Side-chain replacements in a nanobody against a halobacterial DUF2795 protein

The nanobody covers a helical face and adjoining loops on a DUF2795 domain-containing protein from Halobacteria. This surface mixes charged side chains with hydrophobic ones. All structures and binding outcomes here are computational estimates, and none has been measured.

Target sequence: MVSTLKLNEIDAAFETLTYPVTSDDAADEFSDTTLVLADGERNLGSLLRQLQADHFETADELETELHNVLPREAVGEPFQSEGEG

Starting nanobody: EVQLVESGGGLVQPGGSLRLSCAASGRTLRIYVVGWFRQAPGQEREFVALIYMNNGDTDYSDSAKGRFTISRDNAKNTVYLQMNSLKPEDTGVYFCAAQRLFDPSFTYWGQGTQVTVSS

Co-folded model of the target and the binder:
């Protein structure tokens, strides 16, 4: 059974890992996880194996590196629907 | 989490200038975009300008283009809004807001700083 994550669920998912974590171990954890992006779907485990760093000390570091390997059209334009608090 | 604190508001005559500051603290690595919004009495909050914290790209509302400049100082975790050629219609409360990575909404907001442009 493939699990699915939306963009806004990534932070909660990454907080479940034990840090420090290697890119391989993070990728294994999410090998069956589909990430729903603004431009389509990608396997989260496959994306995590592409990261340049081989370990991460915090969930914020992991999120930053994942964001860096995605094009802007995949993560969406920040102004397109929101401006309210 | 992330805290945002605005400063630099005040009273200025038409044609004058002000520089607003937005100081961020906390888990600032997660901030992707910082923007400025403003709200005049009886009006809805409106977008003014934003800056992408990863590469410095900017975007402006039509009313801000050519008069306002958004910039950043990554060493100080601070974003600035330089406002020139101010007009009475620029009067309002200016809010700093931030989007985190992977979140399509502005989730973090400051308290606002009052800008008043009057003769």
């Amino acid at each position: 059974m493939v699990s699915t994550l939306k963009l806004n669920e990534i932070d909660a998912a990454f907080e479940t890992l034990t840090y420090p974590v290697t890119s391989d171990d993070a990728a294994d954890e999410f090998s069956d996880t589909t990430l729903v992006l603004a431009d389509g779907e990608r396997n989260l485990g496959s994306l995590l194996r592409q990261l340049q760093a081989d370990h991460f000390e915090t969930a914020d570091e992991l999120e930053t590196e994942l964001h860096n390997v995605l094009p802007r059209e995949a993560v969406g334009e920040p102004f397109q629907s929101e401006g309210e608090g | 989490e992330v805290q945002l604190v605005e400063s630099g508001g005040g009273l200025v005559q038409p044609g004058g200038s002000l520089r607003l500051s937005c100081a961020a603290s906390g888990r600032t690595l997660r901030i992707y975009v910082v923007g400025w919004f403003r709200q005049a009495p009886g009006q809805e909050r409106e977008f003014v300008a934003l800056i992408y914290m990863n590469n410095g790209d900017t975007d402006y509302s039509d009313s801000a283009k050519g008069r306002f400049t958004i910039s950043r100082d990554n060493a100080k975790n601070t974003v600035y809004l330089q406002m020139n050629s101010l007009k009475p219609e620029d009067t309002g409360v200016y809010f700093c807001a931030a989007q985190r990575l992977f979140d399509p909404s502005f989730t973090y907001w400051g308290q606002g700083t009052q800008v008043t442009v009057s003769s």

Numbering runs sequentially along each chain rather than by an antibody scheme. Replacements are always in the nanobody, and each trial is compared with the baseline, the best design up to that point.

Trial 1 combines Leu101Ala and Thr107Ile in CDR3. Leu101 rests against target Glu63, Thr64 and His67, while Thr107 has no lasting contact. Predicted affinity rises, and both replacements enter the baseline. Ala101 touches only His67, and Ile107 reaches target Phe79. The nanobody shifts: its Arg30 gains target Asp11 and Glu63, while its Arg100 loses a salt bridge to Glu63. A hydrophobic partner for Phe79 may help, as may less bulk at 101, but their effects cannot be separated.

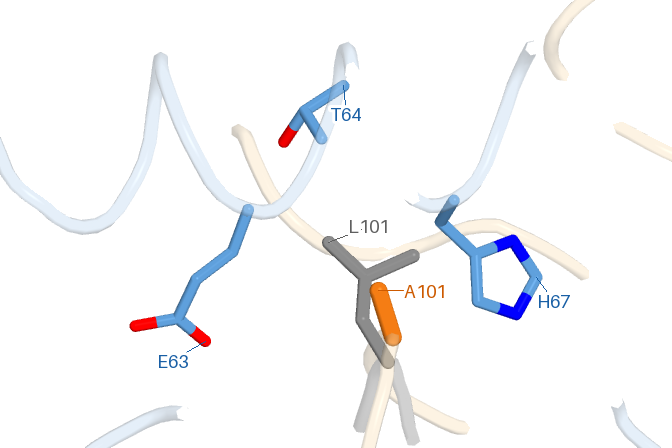
Leu101Ala beside target Glu63, Thr64 and His67, with the old side chain gray, the new one orange and target residues blue. These views use one predicted model apiece and draw its polar contacts as dashes; only those that persist from model to model count as bonds in the text.

Trial 2 pairs Arg30Ser with Pro104Arg. Arg30 in CDR1 forms salt bridges with target Asp11, Asp60 and Glu63, and Pro104 in CDR3 grazes target Asn8. Computed binding goes down sharply. The variant has no reliable placement, so new contacts cannot be read. Serine gives up the salt bridges, but either replacement could be responsible.

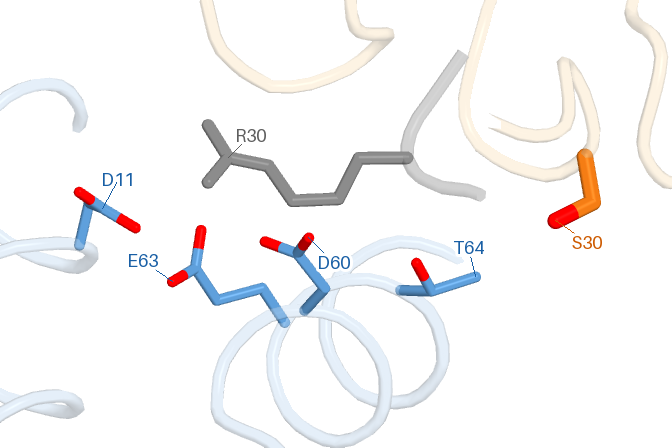
Arg30Ser overlaid on the baseline pose, with target Asp11, Asp60, Glu63 and Thr64.

Trial 3 joins Arg30Ser to Met53Trp. Arg30 holds the same acidic cluster, and Met53 in CDR2 has no stable target partner. The pair is strongly disfavored by the calculation, and its pose is uncertain. Lost charge or added bulk could contribute, though serine has not been tested alone.

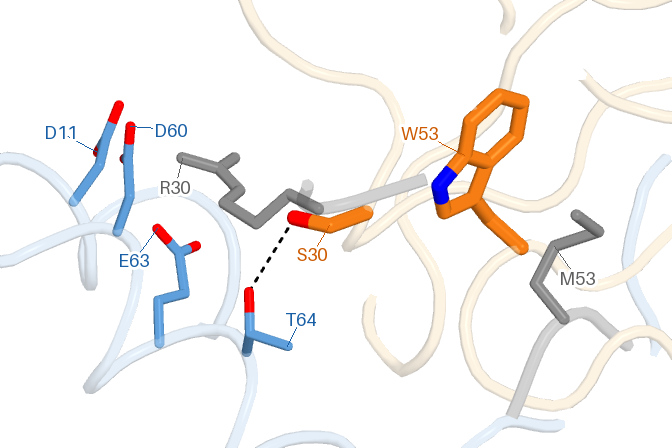
Arg30Ser and Met53Trp, with target Asp11, Asp60, Glu63 and Thr64.

Trial 4 makes Asn54Gly and Asp57Tyr in CDR2. Asn54 hydrogen-bonds to target Asn68, and Asp57 forms a salt bridge with target Arg72. The modelled interaction gets much weaker, with no dependable pose. Glycine lacks the amide and tyrosine the charge, so the loop probably loses polar anchoring.

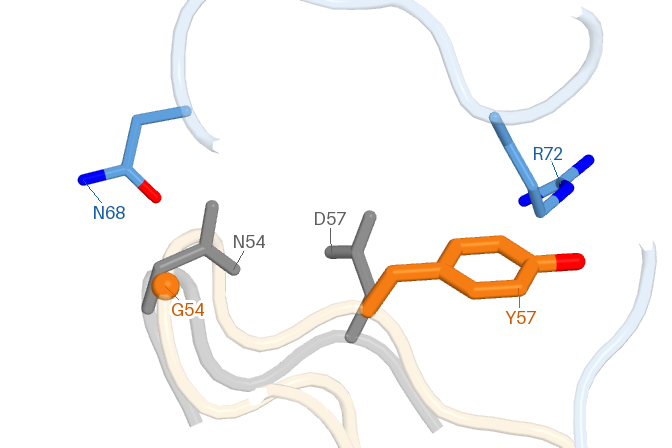
Asn54Gly and Asp57Tyr, with target Asn68 and Arg72.

Trial 5 couples Arg30Ser with Tyr52Pro. Arg30 engages the acidic cluster, while Tyr52 in CDR2 lies against target Arg72 and Pro78. Computed binding goes up, and both replacements are kept. Ser30 hydrogen-bonds to target Thr64, and Pro52 makes no persistent contact. In a shifted pose, nanobody Ile31 meets target Asp60 and Glu63, and nanobody Asn54 bonds to target His67. Nanobody Leu29 and Tyr32 lose their contacts. Since Ser30 also appears in trials 2 and 3, its value seems to depend on context. Proline may reshape CDR2 so that the neighboring loop can settle differently.

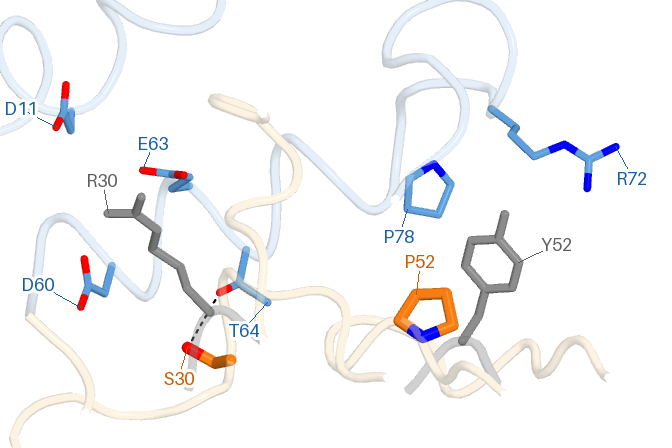
Arg30Ser and Tyr52Pro, with target Asp11, Asp60, Glu63, Thr64, Arg72 and Pro78.

Trial 6 introduces Ser30Thr and Phe102Leu. Ser30 bonds to target Thr64, and Phe102 in CDR3 sits among target Leu7, Ile10, Glu63, Leu66, His67, Leu70 and Val75. Predicted affinity falls steeply, and no convincing complex emerges. Leucine probably underfills this largely hydrophobic pocket, although threonine's extra methyl group may also interfere.

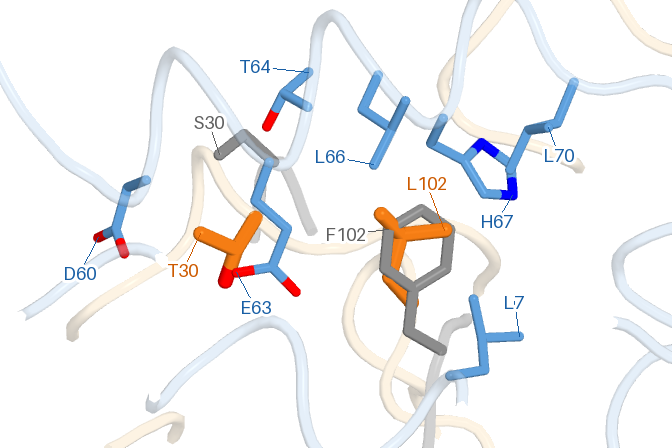
Ser30Thr and Phe102Leu, with target residues including Leu7, Thr64, Leu66, His67 and Leu70.

Trial 7 tests Val33Pro alone, at a CDR1 position that leans on target Pro78 and Phe79. The calculation strongly disfavors it and yields no trustworthy pose. Proline is also nonpolar, but it restricts the backbone and lacks an amide hydrogen, which may distort this contact site.

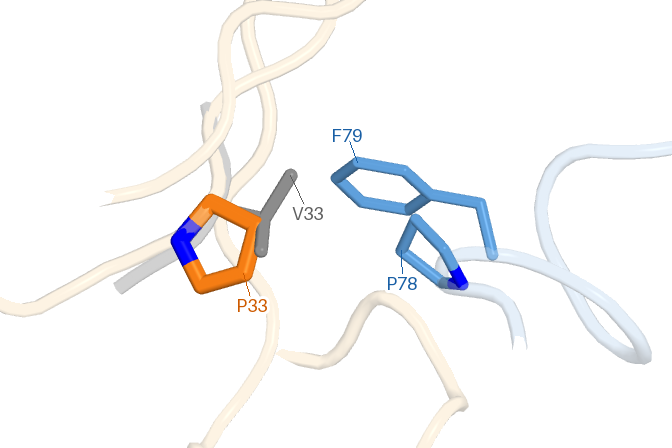
Val33Pro overlaid on the baseline pose, with target Pro78 and Phe79.

Trial 8 combines Asn55Phe with Arg100Lys. Asn55 in CDR2 only brushes target Asn68, whereas Arg100 in CDR3 bridges to target Asp11 and, in this baseline, Glu63. Computed binding goes down markedly, leaving the placement unresolved. Lysine keeps the charge but may not span both carboxylates as arginine's broad guanidinium group does. The new aromatic ring at 55 is another possible cause.

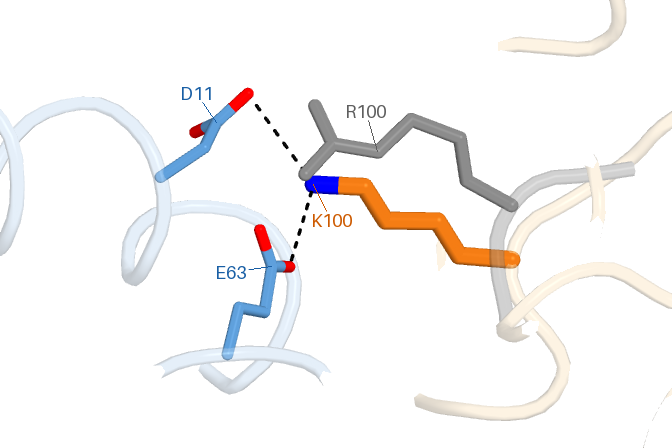
Arg100Lys, with target Asp11 and Glu63.

Trial 9 makes Leu50Met and Ile107Lys. Leu50 in CDR2 contacts target Pro78 and Phe79, and Ile107 also contacts Phe79. The modelled interaction becomes far weaker, without a credible pose. A flexible methionine and a charged lysine plausibly enclose the target's ring less well than the branched hydrophobic pair.

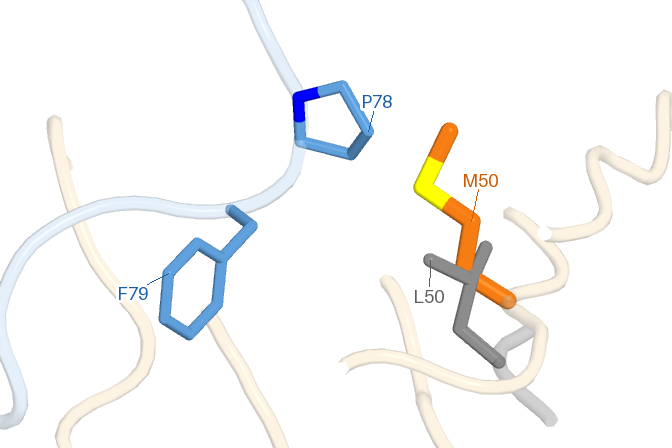
Leu50Met, with target Pro78 and Phe79.

Trial 10 is Arg27Tyr, at a CDR1 residue that forms a salt bridge with target Asp60. Predicted affinity falls a long way, and the binding position becomes uncertain. As the only replacement, it suggests that this acidic edge needs a positive partner.

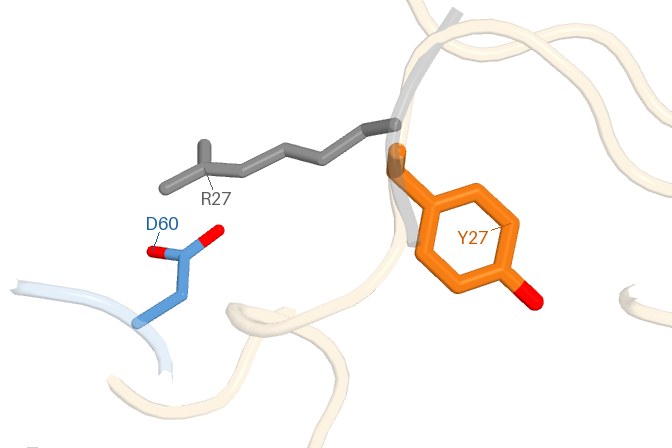
Arg27Tyr overlaid on the baseline pose, with target Asp60.

Trial 11 examines Ile31Leu in CDR1, where isoleucine lies against target Asp60 and Glu63. Computed binding is essentially unchanged, so Ile31 stays. Leucine keeps those contacts and adds target Thr64, and nanobody Asp59 gains a salt bridge to target Arg72. However, nanobody Ser30 loses its hydrogen bond to Thr64, and nanobody Arg100 no longer packs against target Asp11. The gains and losses appear to cancel.

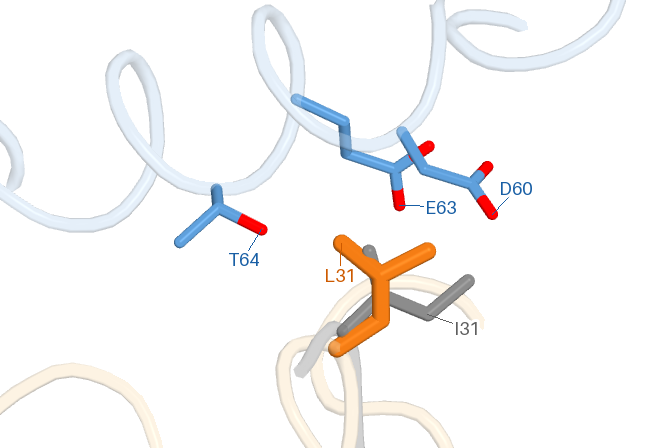
Ile31Leu, with target Asp60, Glu63 and Thr64.

Trial 12 applies Pro104Arg by itself, where proline now has no consistent target contact. The modelled interaction gets stronger, and Arg104 joins the baseline. It hydrogen-bonds to the backbone of target Gly76 and Glu77 and rests on Pro78. Its long side chain probably suits the exposed carbonyl groups of this loop. Trial 2 included the same replacement, but alongside Arg30Ser and before Tyr52Pro, so the benefit may depend on the surrounding design.

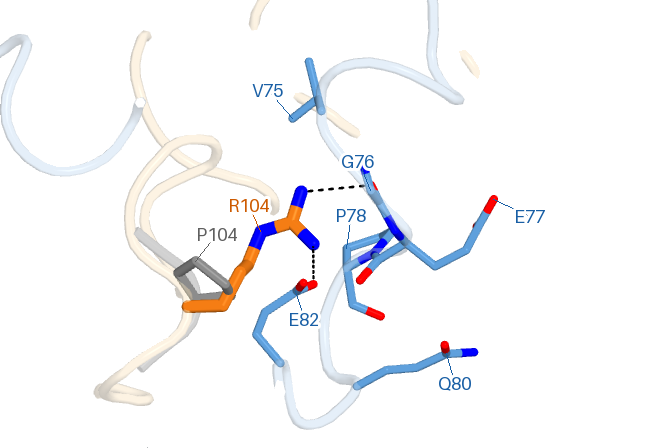
Pro104Arg, with target residues including Gly76, Glu77 and Pro78.

Trial 13 pairs Ile31Tyr with Ala98Val. Ile31 contacts target Asp60 and Glu63, and Ala98 in CDR3 skims target Phe79. The calculation disfavors the pair heavily and cannot place it reliably. Both replacements add bulk, so crowding is plausible. Position 31 accepts leucine but may lack room for a ring.

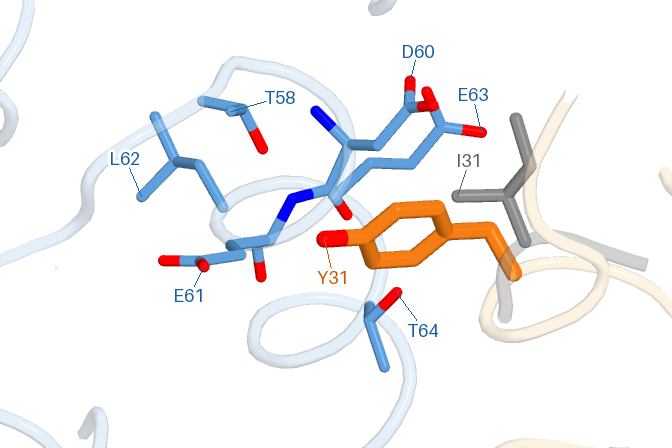
Ile31Tyr overlaid on the baseline pose, with target residues including Asp60, Glu63 and Thr64.

Trial 14 tests Gly35Leu, at a CDR1 position in marginal contact with target Phe79. Computed binding goes down substantially. Leucine itself still hardly touches the ring, while nanobody Val33 and Ala97 lose contact with it. Glycine likely leaves space that lets Phe79 settle among those neighbors.

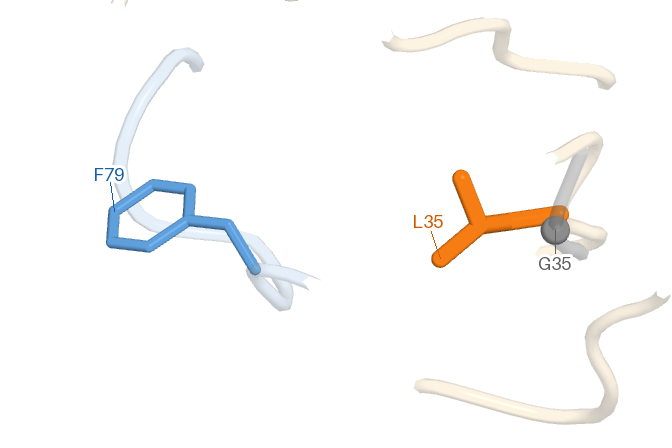
Gly35Leu, with target Phe79.

Trial 15 combines Asn54Leu and Ile107Val. Asn54 hydrogen-bonds to target His67 and Asn68, and Ile107 lies against target Phe79. Predicted affinity falls sharply, with no well-defined pose. Leucine's side chain cannot make those bonds, an explanation that also fits glycine in trial 4, though the shorter valine may contribute.

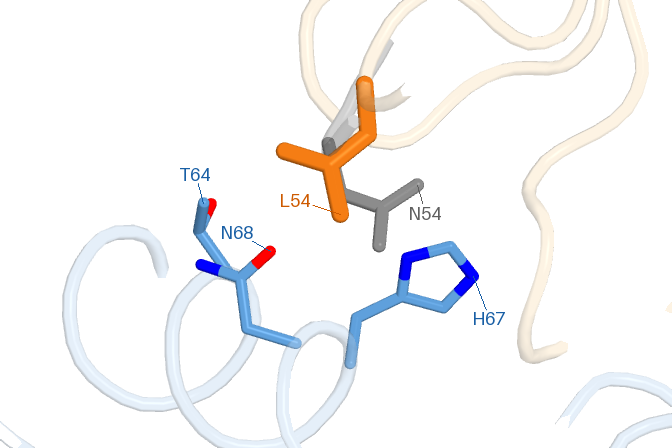
Asn54Leu, with target Thr64, His67 and Asn68.

Trial 16 makes Asp57Glu and Phe102Lys. Asp57 holds target Arg72 through a salt bridge and a backbone hydrogen bond. Phe102 fills its pocket and bonds, backbone to backbone, with target Asn8. The modelled interaction gets much weaker, and the pose is unreliable. Placing a charge in the hydrophobic pocket is the likelier cause, but the longer glutamate is not tested separately.

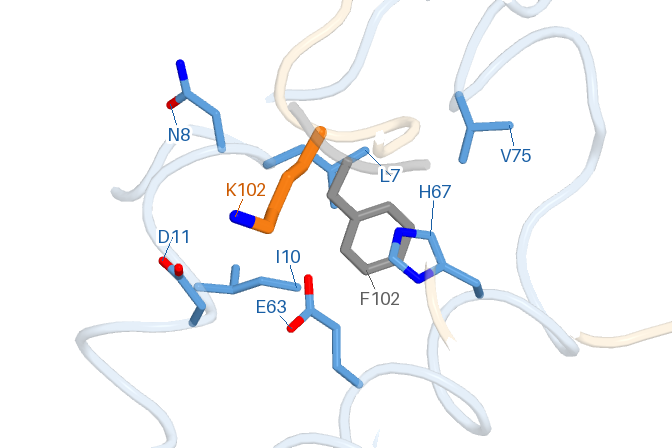
Phe102Lys, with target residues including Leu7, Ile10, His67 and Val75.

The best design is the baseline from trial 12, carrying Arg30Ser, Tyr52Pro, Leu101Ala, Pro104Arg and Thr107Ile. Its predicted affinity is far above that of the starting nanobody, and its interface is modelled with confidence.

Final nanobody: EVQLVESGGGLVQPGGSLRLSCAASGRTLSIYVVGWFRQAPGQEREFVALIPMNNGDTDYSDSAKGRFTISRDNAKNTVYLQMNSLKPEDTGVYFCAAQRAFDRSFIYWGQGTQVTVSS

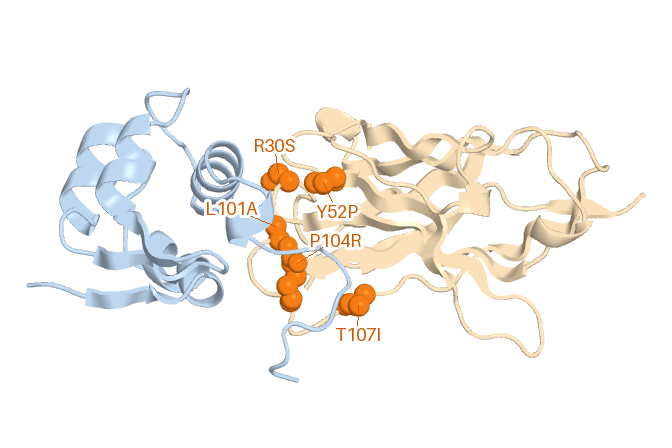
The whole final complex, with the target pale blue, the nanobody pale orange and side chains that differ from the start as orange spheres.

The predictions favor a binder that covers two hydrophobic sites. Its Phe102 fills the pocket lined by target Leu7, Ile10, Leu66, Leu70 and Val75. Its Val33, Phe37, Leu50, Ala97 and Ile107 surround target Phe79, with Gly35 apparently leaving room.

Around these sites, the favored design sets Arg27 against target Asp60, Arg100 against target Asp11 and Glu63, and Arg104 against the target backbone at Gly76 and Glu77. Its Asp57 answers target Arg72, and its Asn54 bonds to target His67 and Asn68. Ser30 is favored together with Pro52, and Ala101 together with Ile107, while position 31 takes isoleucine or leucine.

The clearest things to avoid, each disfavored alone, are tyrosine at 27, proline at 33 and leucine at 35. Paired replacements also argue, less decisively, against a smaller or charged residue at 102 or 107, lysine at 100, and loss of the amide at 54.